Tuning a minibinder against a DUF3574 protein

The target is a DUF3574 domain-containing protein from Nitrospirota, or possibly one domain of it. Its site comprises a helix, the loop leading into it, a nearby strand and a loop near the N-terminus.

Target sequence: MMDGSRKKHPLRPLPFLLLLGLLFTSMTGCATDGNTRPISPSIGRQGTVLISDTLFFGLSTARGPVGAAEWNDFLRDIVTPRFPDGFTYWEANGQWRGADNRLVQERSMVLQIIHPDTFQAESAIQEIIHRYEQQYEQDSVLRLRDAVQVWF

Starting minibinder, 72 residues: MLLYFEYDADGITGEIEIESDDITTSQLKKVFKIAKKELKKKNPNVDLDSLILTYIDEDGDEYDHLIPFYND

Computed backbone of the complex, before any changes:
């Protein structure tokens, strides 16, 4: 049976500044001609609506912990090419009920990526999750997804 | 514009074309609904949890690993 991935495409990451500039340009076209605008123009303005994805990566694996070097390689090779405009990550401590119904405590890496709501961005998030699960034999990556308003 | 998708669930495949400018995940949810209906017609016992979509853009670039949303 043929492997279904014979058509490989590079993801088309958009630079964060270009995405922001495009959205900002589209949103600034509706200025009114009122001469008495408040001095604080950003107060009360609707922000740019984007998607905030928050991903929780367990750092304990069957082969030992994911170290700083492995995490940095994952960012360089998998995350950055898909979201070159930027992201934020931090270490956290997790606790959950494991498959054998015992408490598991594990250090985690939390990755937050703010991006447009597009098929391309969704595919990129899914690929990041898939690559981590395969590479570190994880059953799942916890994902939170929200629509957020962003001001700059 | 013409949006083009391929679907696969346990080796049962097909294609979906939609004329729309909506490239958001709201449109993607509609495409999943269409794919699920077509899969059930092809095999009523298909495991819909195995459903994956690929979006193929006008340049031929593929965006794969698109899976149905559940509780985000």
């Amino acid at each position: 049976m043929m492997d279904g991935s014979r058509k490989k495409h590079p993801l088309r990451p958009l630079p964060f500044l270009l995405l922001l500039g495009l959205l900002f340009t589209s949103m600034t076209g509706c200025a009114t001609d009122g001469n008495t605008r408040p001095i604080s123009p950003s107060i009360g303005r609707q922000g740019t609506v984007l998607i905030s994805d928050t991903l929780f990566f367990g750092l304990s694996t069957a082969r030992g912990p994911v170290g700083a070097a492995e995490w940095n390689d994952f960012l360089r090779d998998i995350v950055t090419p898909r979201f070159p405009d930027g992201f934020t990550y931090w270490e956290a401590n997790g606790q959950w009920r494991g498959a054998d119904n015992r408490l598991v405590q594990e250090r985690s890496m939390v990755l937050q990526i703010i991006h447009p709501d597009t098929f391309q961005a969704e595919s990129a998030i899914q690929e990041i999750i898939h690559r981590y699960e395969q590479q570190y034999e994880q059953d799942s990556v916890l994902r939170l997804r929200d629509a957020v308003q962003v001001w700059f | 514009m013409l949006l083009y998708f391929e679907y696969d669930a346990d080796g049962i495949t097909g294609e979906i074309e939609i004329e729309s400018d909506d490239i958001t995940t709201s449109q993607l949810k509609k495409v999943f609904k269409i794919a699920k209906k077509e899969l059930k017609k092809k095999n009523p016992n298909v495991d819909l949890d195995s459903l994956i979509l690929t979006y193929i853009d006008e340049d031929g670039d593929e965006y794969d690993h698109l899976i149905p949303f559940y509780n985000d």

Initially, the binder surrounds target Phe119 with mostly nonpolar side chains and meets polar neighbours, including target Asp117, Glu122, Ser123 and Gln126. Nothing here is measured: structures and outcomes alike come from computation. Each candidate is compared with the baseline, the best design so far.

1. What does I23Q do in the binder loop before the first helix? Prediction: the candidate ranks higher. Ile23 lies against target Thr118 and Phe119, with a backbone hydrogen bond to the latter, whereas Gln23 only grazes them. The binder resettles, bringing its Leu66 onto target Phe119 and its Tyr63 onto target Arg6, while its Asp61 loses a salt bridge to target Arg12. These exchanges do not clearly explain the gain. I23Q enters the baseline.

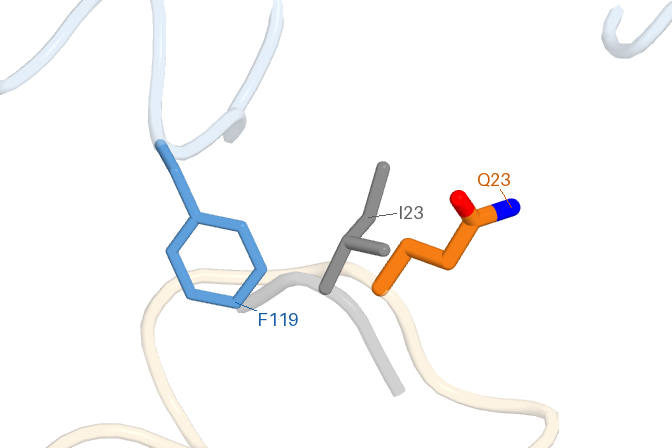
I23Q near target Phe119, with the old binder overlaid on the new pose, the old side chain gray, the new one orange and target residues blue. The close-ups each come from a single predicted structure, whose polar contacts are dashed; only those that persist from model to model count as bonds in the text.

2. How does I67T/P68N fare in the binder's C-terminal loop? Prediction: it ranks higher. Ile67 merely rests on target Gln126, but Thr67 hydrogen-bonds to both Gln126 and Glu122. A hydroxyl plausibly suits this polar face better than a hydrocarbon. Position 68 makes no lasting contact either way, yet removing proline frees the backbone, so neither mutation can take sole credit. Both are kept.

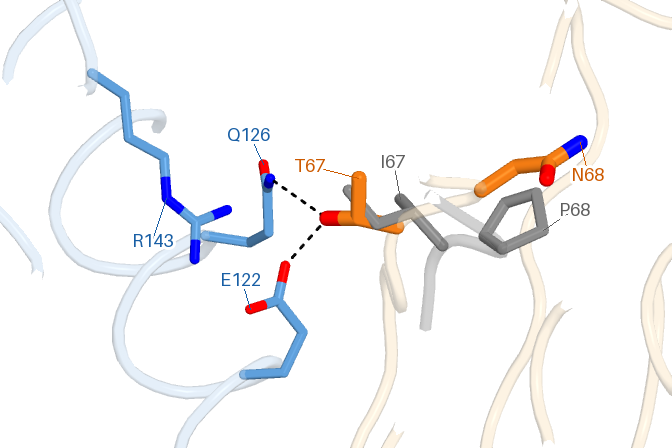
I67T/P68N with target Glu122, Gln126 and Arg143.

3. What follows from L66G, in the same loop? Prediction: a higher rank. Leu66 covers target Phe119, Glu122 and Ser123; Gly66 gives that up and forms a backbone hydrogen bond to target Gln126. As the binder shifts, its Gln23 gains packing and a backbone hydrogen bond with target Phe119. Glycine's small size and flexibility may let the loop seat better. L66G joins the baseline.

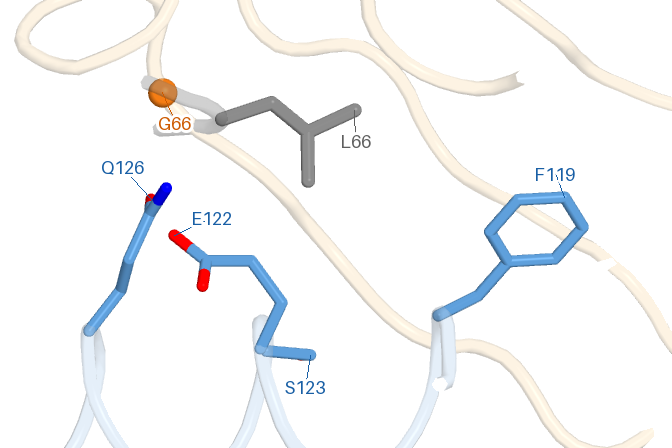
L66G with target Phe119, Glu122, Ser123 and Gln126.

4. Where does E15L/Y70G place the design? Prediction: far lower than the baseline. Binder position 15, in the second strand, has no steady target contact as either residue. Tyr70, near the binder's end, leans on target Glu122 and hydrogen-bonds to it, and glycine does neither. That loss is a plausible cause, though an effect of Leu15 on the fold cannot be excluded. The pair is dropped.

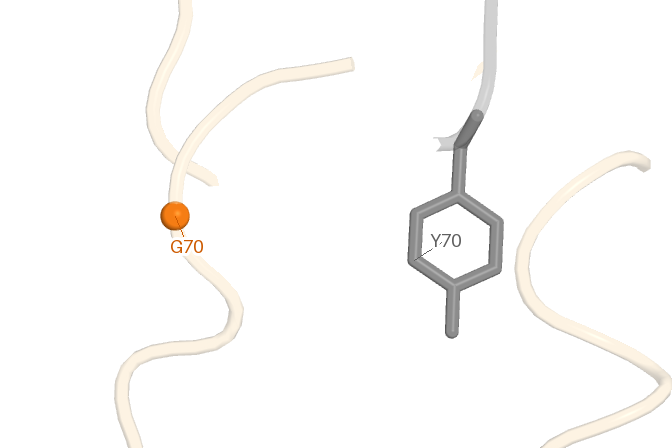
Y70G, with the old binder overlaid on the new pose and no target residue near enough to draw.

5. What happens with Y63L, in the binder's fourth strand? Prediction: the candidate ranks much lower. Tyr63 spans target Gln120 and Ser123, while Leu63 reaches only Gln120. The shifted binder picks up contacts with target Lys8 and Ile129, apparently without compensating. A broad, flat ring probably covers this stretch of helix better than a shorter, branched chain. Tyr63 stays.

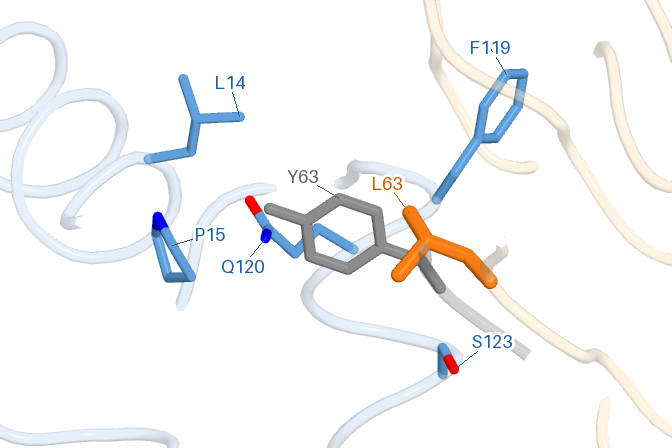
Y63L with target Leu14, Pro15, Phe119, Gln120 and Ser123.

6. And T24H, just before the binder's first helix? Prediction: it ranks far lower. Thr24 sits against target Asp117; His24 keeps that contact and adds a hydrogen bond. However, the binder moves, and its Thr25 no longer nestles against target Arg145. The larger ring may disturb this junction, so an extra hydrogen bond need not be a net gain. Thr24 is retained.

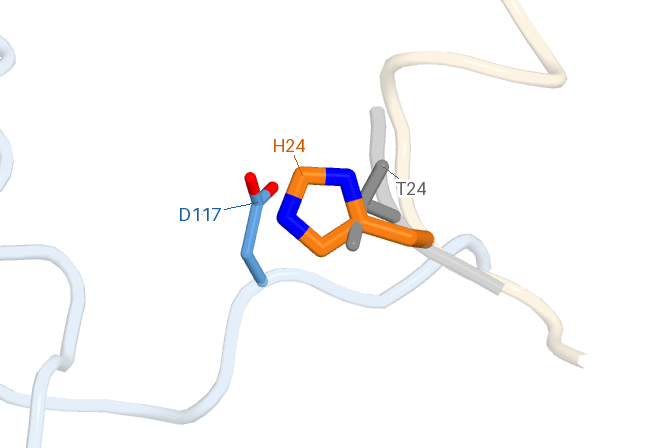
T24H beside target Asp117.

7. What is the effect of E6D, in the binder's first strand? Prediction: the rank is about level. Neither Glu6 nor Asp6 holds a steady contact with the target. The pose moves, but shortening this side chain while keeping its charge seems to matter little. The baseline stands.

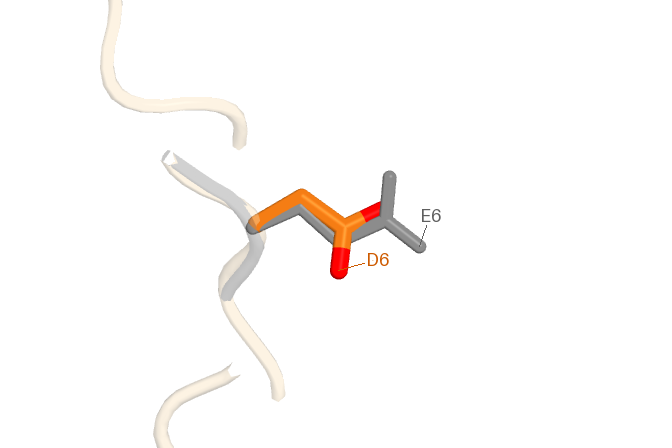
E6D, with the old binder overlaid on the new pose and no target residue within drawing range.

8. What about E15D, in the second strand? Prediction: it ranks much the same. Binder position 15 has no lasting target contact before or after. Because aspartate preserves the charge, this cannot tell us whether the earlier leucine was harmless. Glu15 remains.

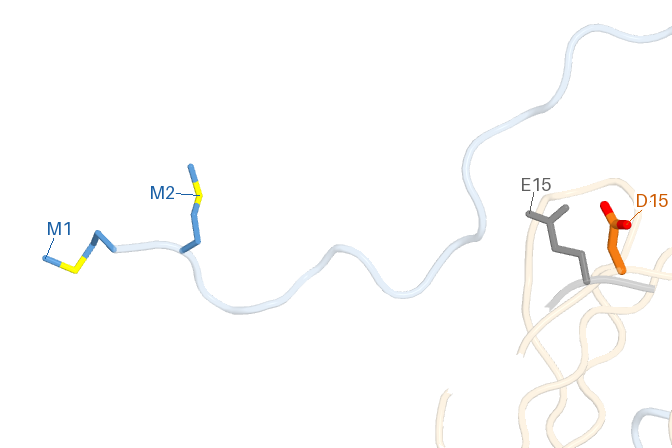
E15D with target Met1 and Met2.

9. How does Q23E/D64E compare? Prediction: this candidate ranks lower. In the fourth strand, binder position 64 keeps its backbone hydrogen bond to target Ser123. Glu23, however, loses the packing and backbone hydrogen bond that Gln23 has with target Phe119, and binder Tyr63 slips off target Ser123. A new negative charge near target Asp117 could be unfavorable, but the mutations are not tested separately. Neither is kept.

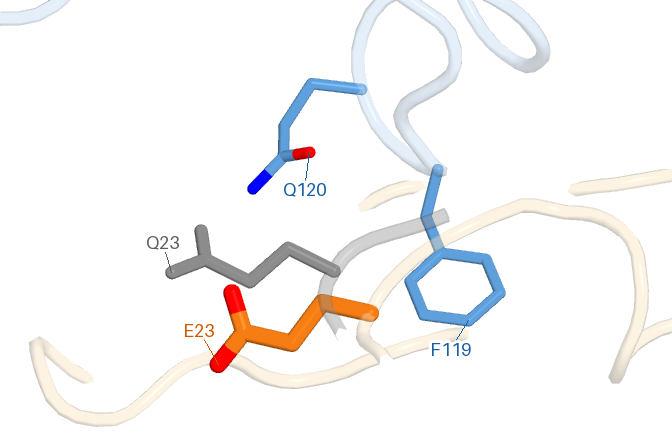
Q23E with target Phe119 and Gln120.

10. What comes of E6A/D61E, in the first and fourth strands? Prediction: no real change in rank. Binder position 6 stays clear of the interface as alanine. Asp61 only brushes target Arg12, and Glu61 has no steady partner, so there seems to be little to lose. The baseline is unchanged.

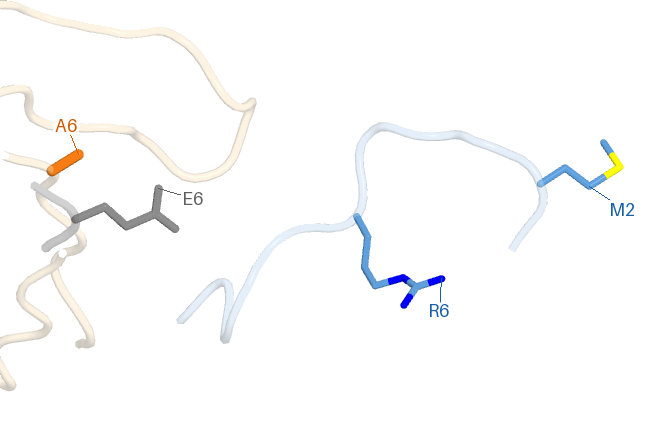
E6A with target Met2 and Arg6.

11. Where does Y4L/L28S land? Prediction: far lower in rank. Binder position 4, in the first strand, has no steady target contact as either residue. Ser28, in the first helix, still touches target Phe119, but offers much less nonpolar surface than Leu28. The binder rearranges, its Val31 meeting Phe119 as its Gln23 loses packing there. A poorer pocket for the ring is a likely cause, though Leu4 might also unsettle the fold. Both are discarded.

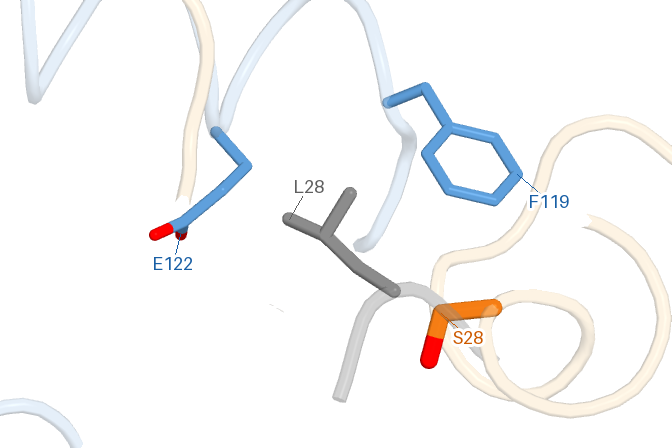
L28S with target Phe119 and Glu122.

12. What does F5H/D61G bring? Prediction: a lower rank. Phe5, in the binder's first strand, presses against target Phe119; His5 does too, but its smaller, polar ring is probably a poorer partner. Gly61 gives up a faint contact with target Arg12 and may loosen the fourth strand. Either could contribute, and neither is carried forward.

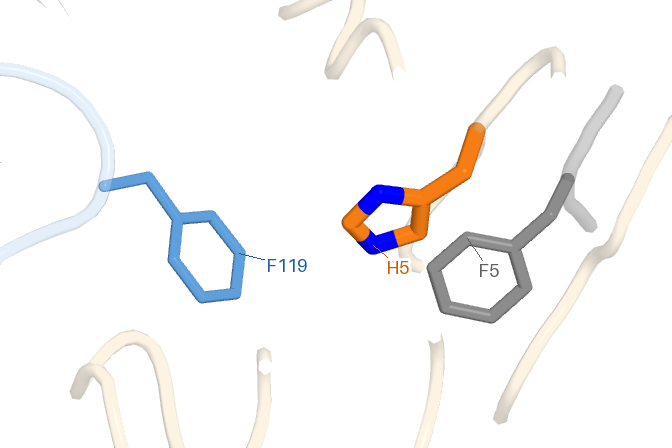
F5H beside target Phe119.

13. How does Q27M play out in the binder's first helix? Prediction: it ranks about even with the baseline. Gln27 and Met27 both lie against target Phe119. Their similar length may matter more here than the polarity of the tip. Gln27 stays.

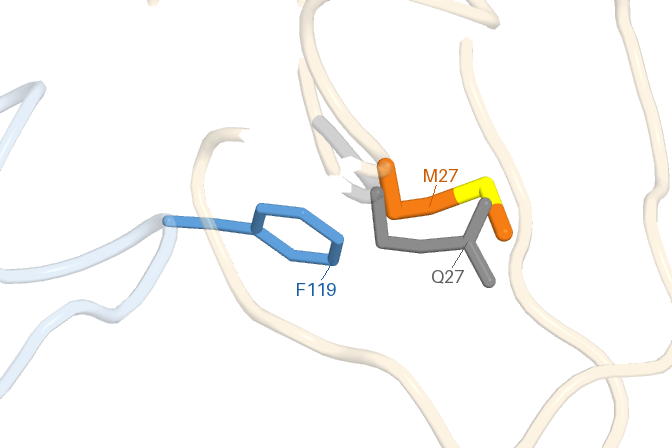
Q27M beside target Phe119.

14. What happens with D61P, in the fourth strand? Prediction: the design ranks far lower. Position 61 only trades a glancing contact with target Arg12 for one with Arg6. Further along, though, binder Tyr63 leaves target Gln120 and Ser123, and binder Asp64 loses its backbone hydrogen bond to Ser123, while binder Asn68 and Phe69 make new contacts. Since glutamate is tolerated here, proline probably distorts the strand with its rigid ring and missing amide hydrogen. It is rejected.

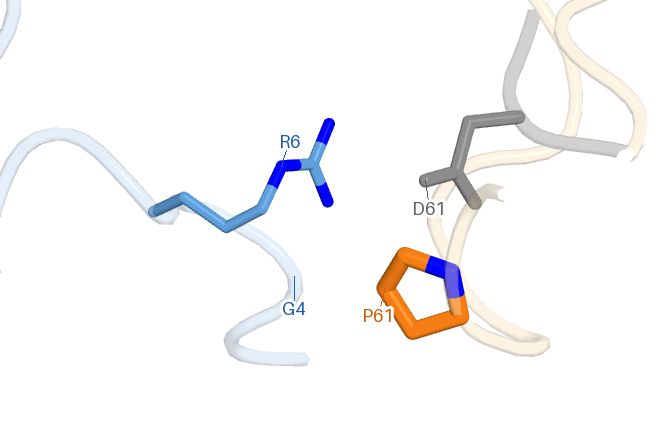
D61P with target Gly4 and Arg6, the old binder overlaid on the new pose.

15. What is the result of E62M/F69L? Prediction: the rank is essentially unchanged. Glu62, in the binder's fourth strand, forms a salt bridge with target Arg6, and Phe69, in the final loop, rests on target Gln126 and Arg143. Neither replacement keeps a steady contact, which suggests that these outlying interactions contribute little. The baseline holds.

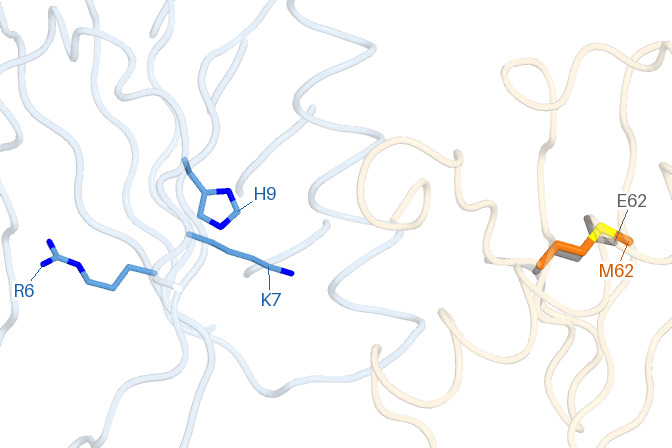
E62M with target Arg6, Lys7 and His9.

16. How does T24G/H65F fare? Prediction: it ranks far lower, and the binder cannot be placed reliably, so its new contacts are unknown. In the baseline, Thr24 adjoins target Asp117, while His65, in the fourth strand, lies across target Phe119, Glu122 and Ser123 and hydrogen-bonds to the Phe119 backbone. A phenylalanine side chain cannot make that bond, and glycine may loosen the loop at 24, but their effects cannot be separated. The pair is dropped.

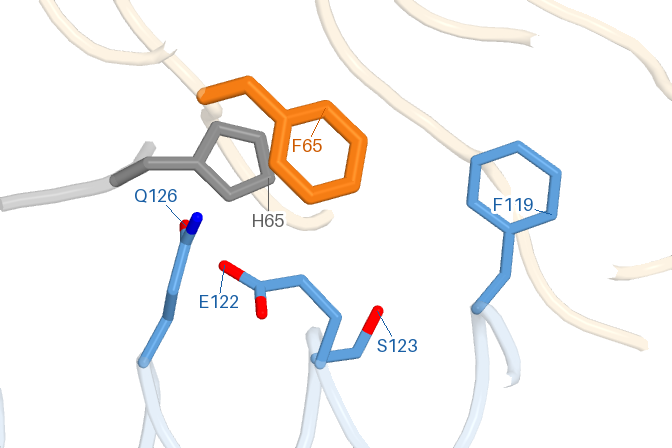
H65F with target Phe119, Glu122, Ser123 and Gln126.

The best design overall is candidate 3, carrying I23Q/L66G/I67T/P68N. It ranks far higher than the start and has a confidently predicted interface, though whether it really binds is unknown.

Final sequence: MLLYFEYDADGITGEIEIESDDQTTSQLKKVFKIAKKELKKKNPNVDLDSLILTYIDEDGDEYDHGTNFYND

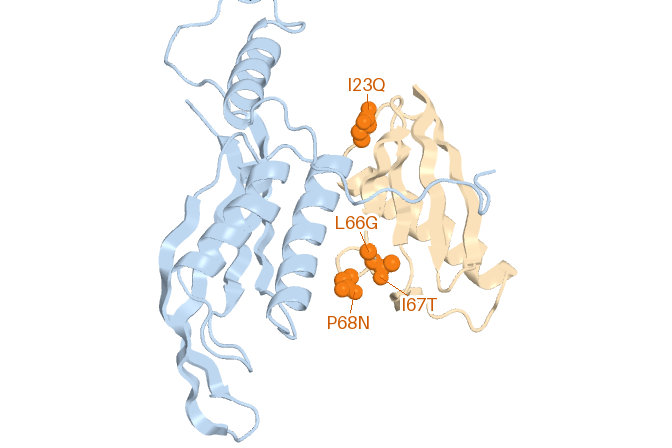
The whole final complex, with the target pale blue, the binder pale orange and side chains that differ from the start as orange spheres.

What, then, does this target want? The predictions favor a largely nonpolar pocket around its Phe119, formed by binder Leu3, Phe5, Leu28 and Tyr55, with glutamine or methionine at 27. Beside it, they favor neutral Gln23 and small threonines at 24 and 25, the latter hydrogen-bonding to target Asp117 and Arg145.

Along the target helix, they favor a broad ring at binder position 63, a backbone hydrogen bond from 64 to Ser123, and Gly66 bonding to Gln126. His65 and Tyr70 offer rings that can also hydrogen-bond, though each is replaced only alongside another mutation. Thr67 and Asn68 help as a pair, although neither has a steady contact in the final complex.

Binder positions 6, 62 and 69 appear tolerant. The predictions argue against histidine at 24, proline at 61 and leucine at 63 and, less certainly, against negative charge at 23 or small polar residues at 5 and 28 in the pocket for target Phe119.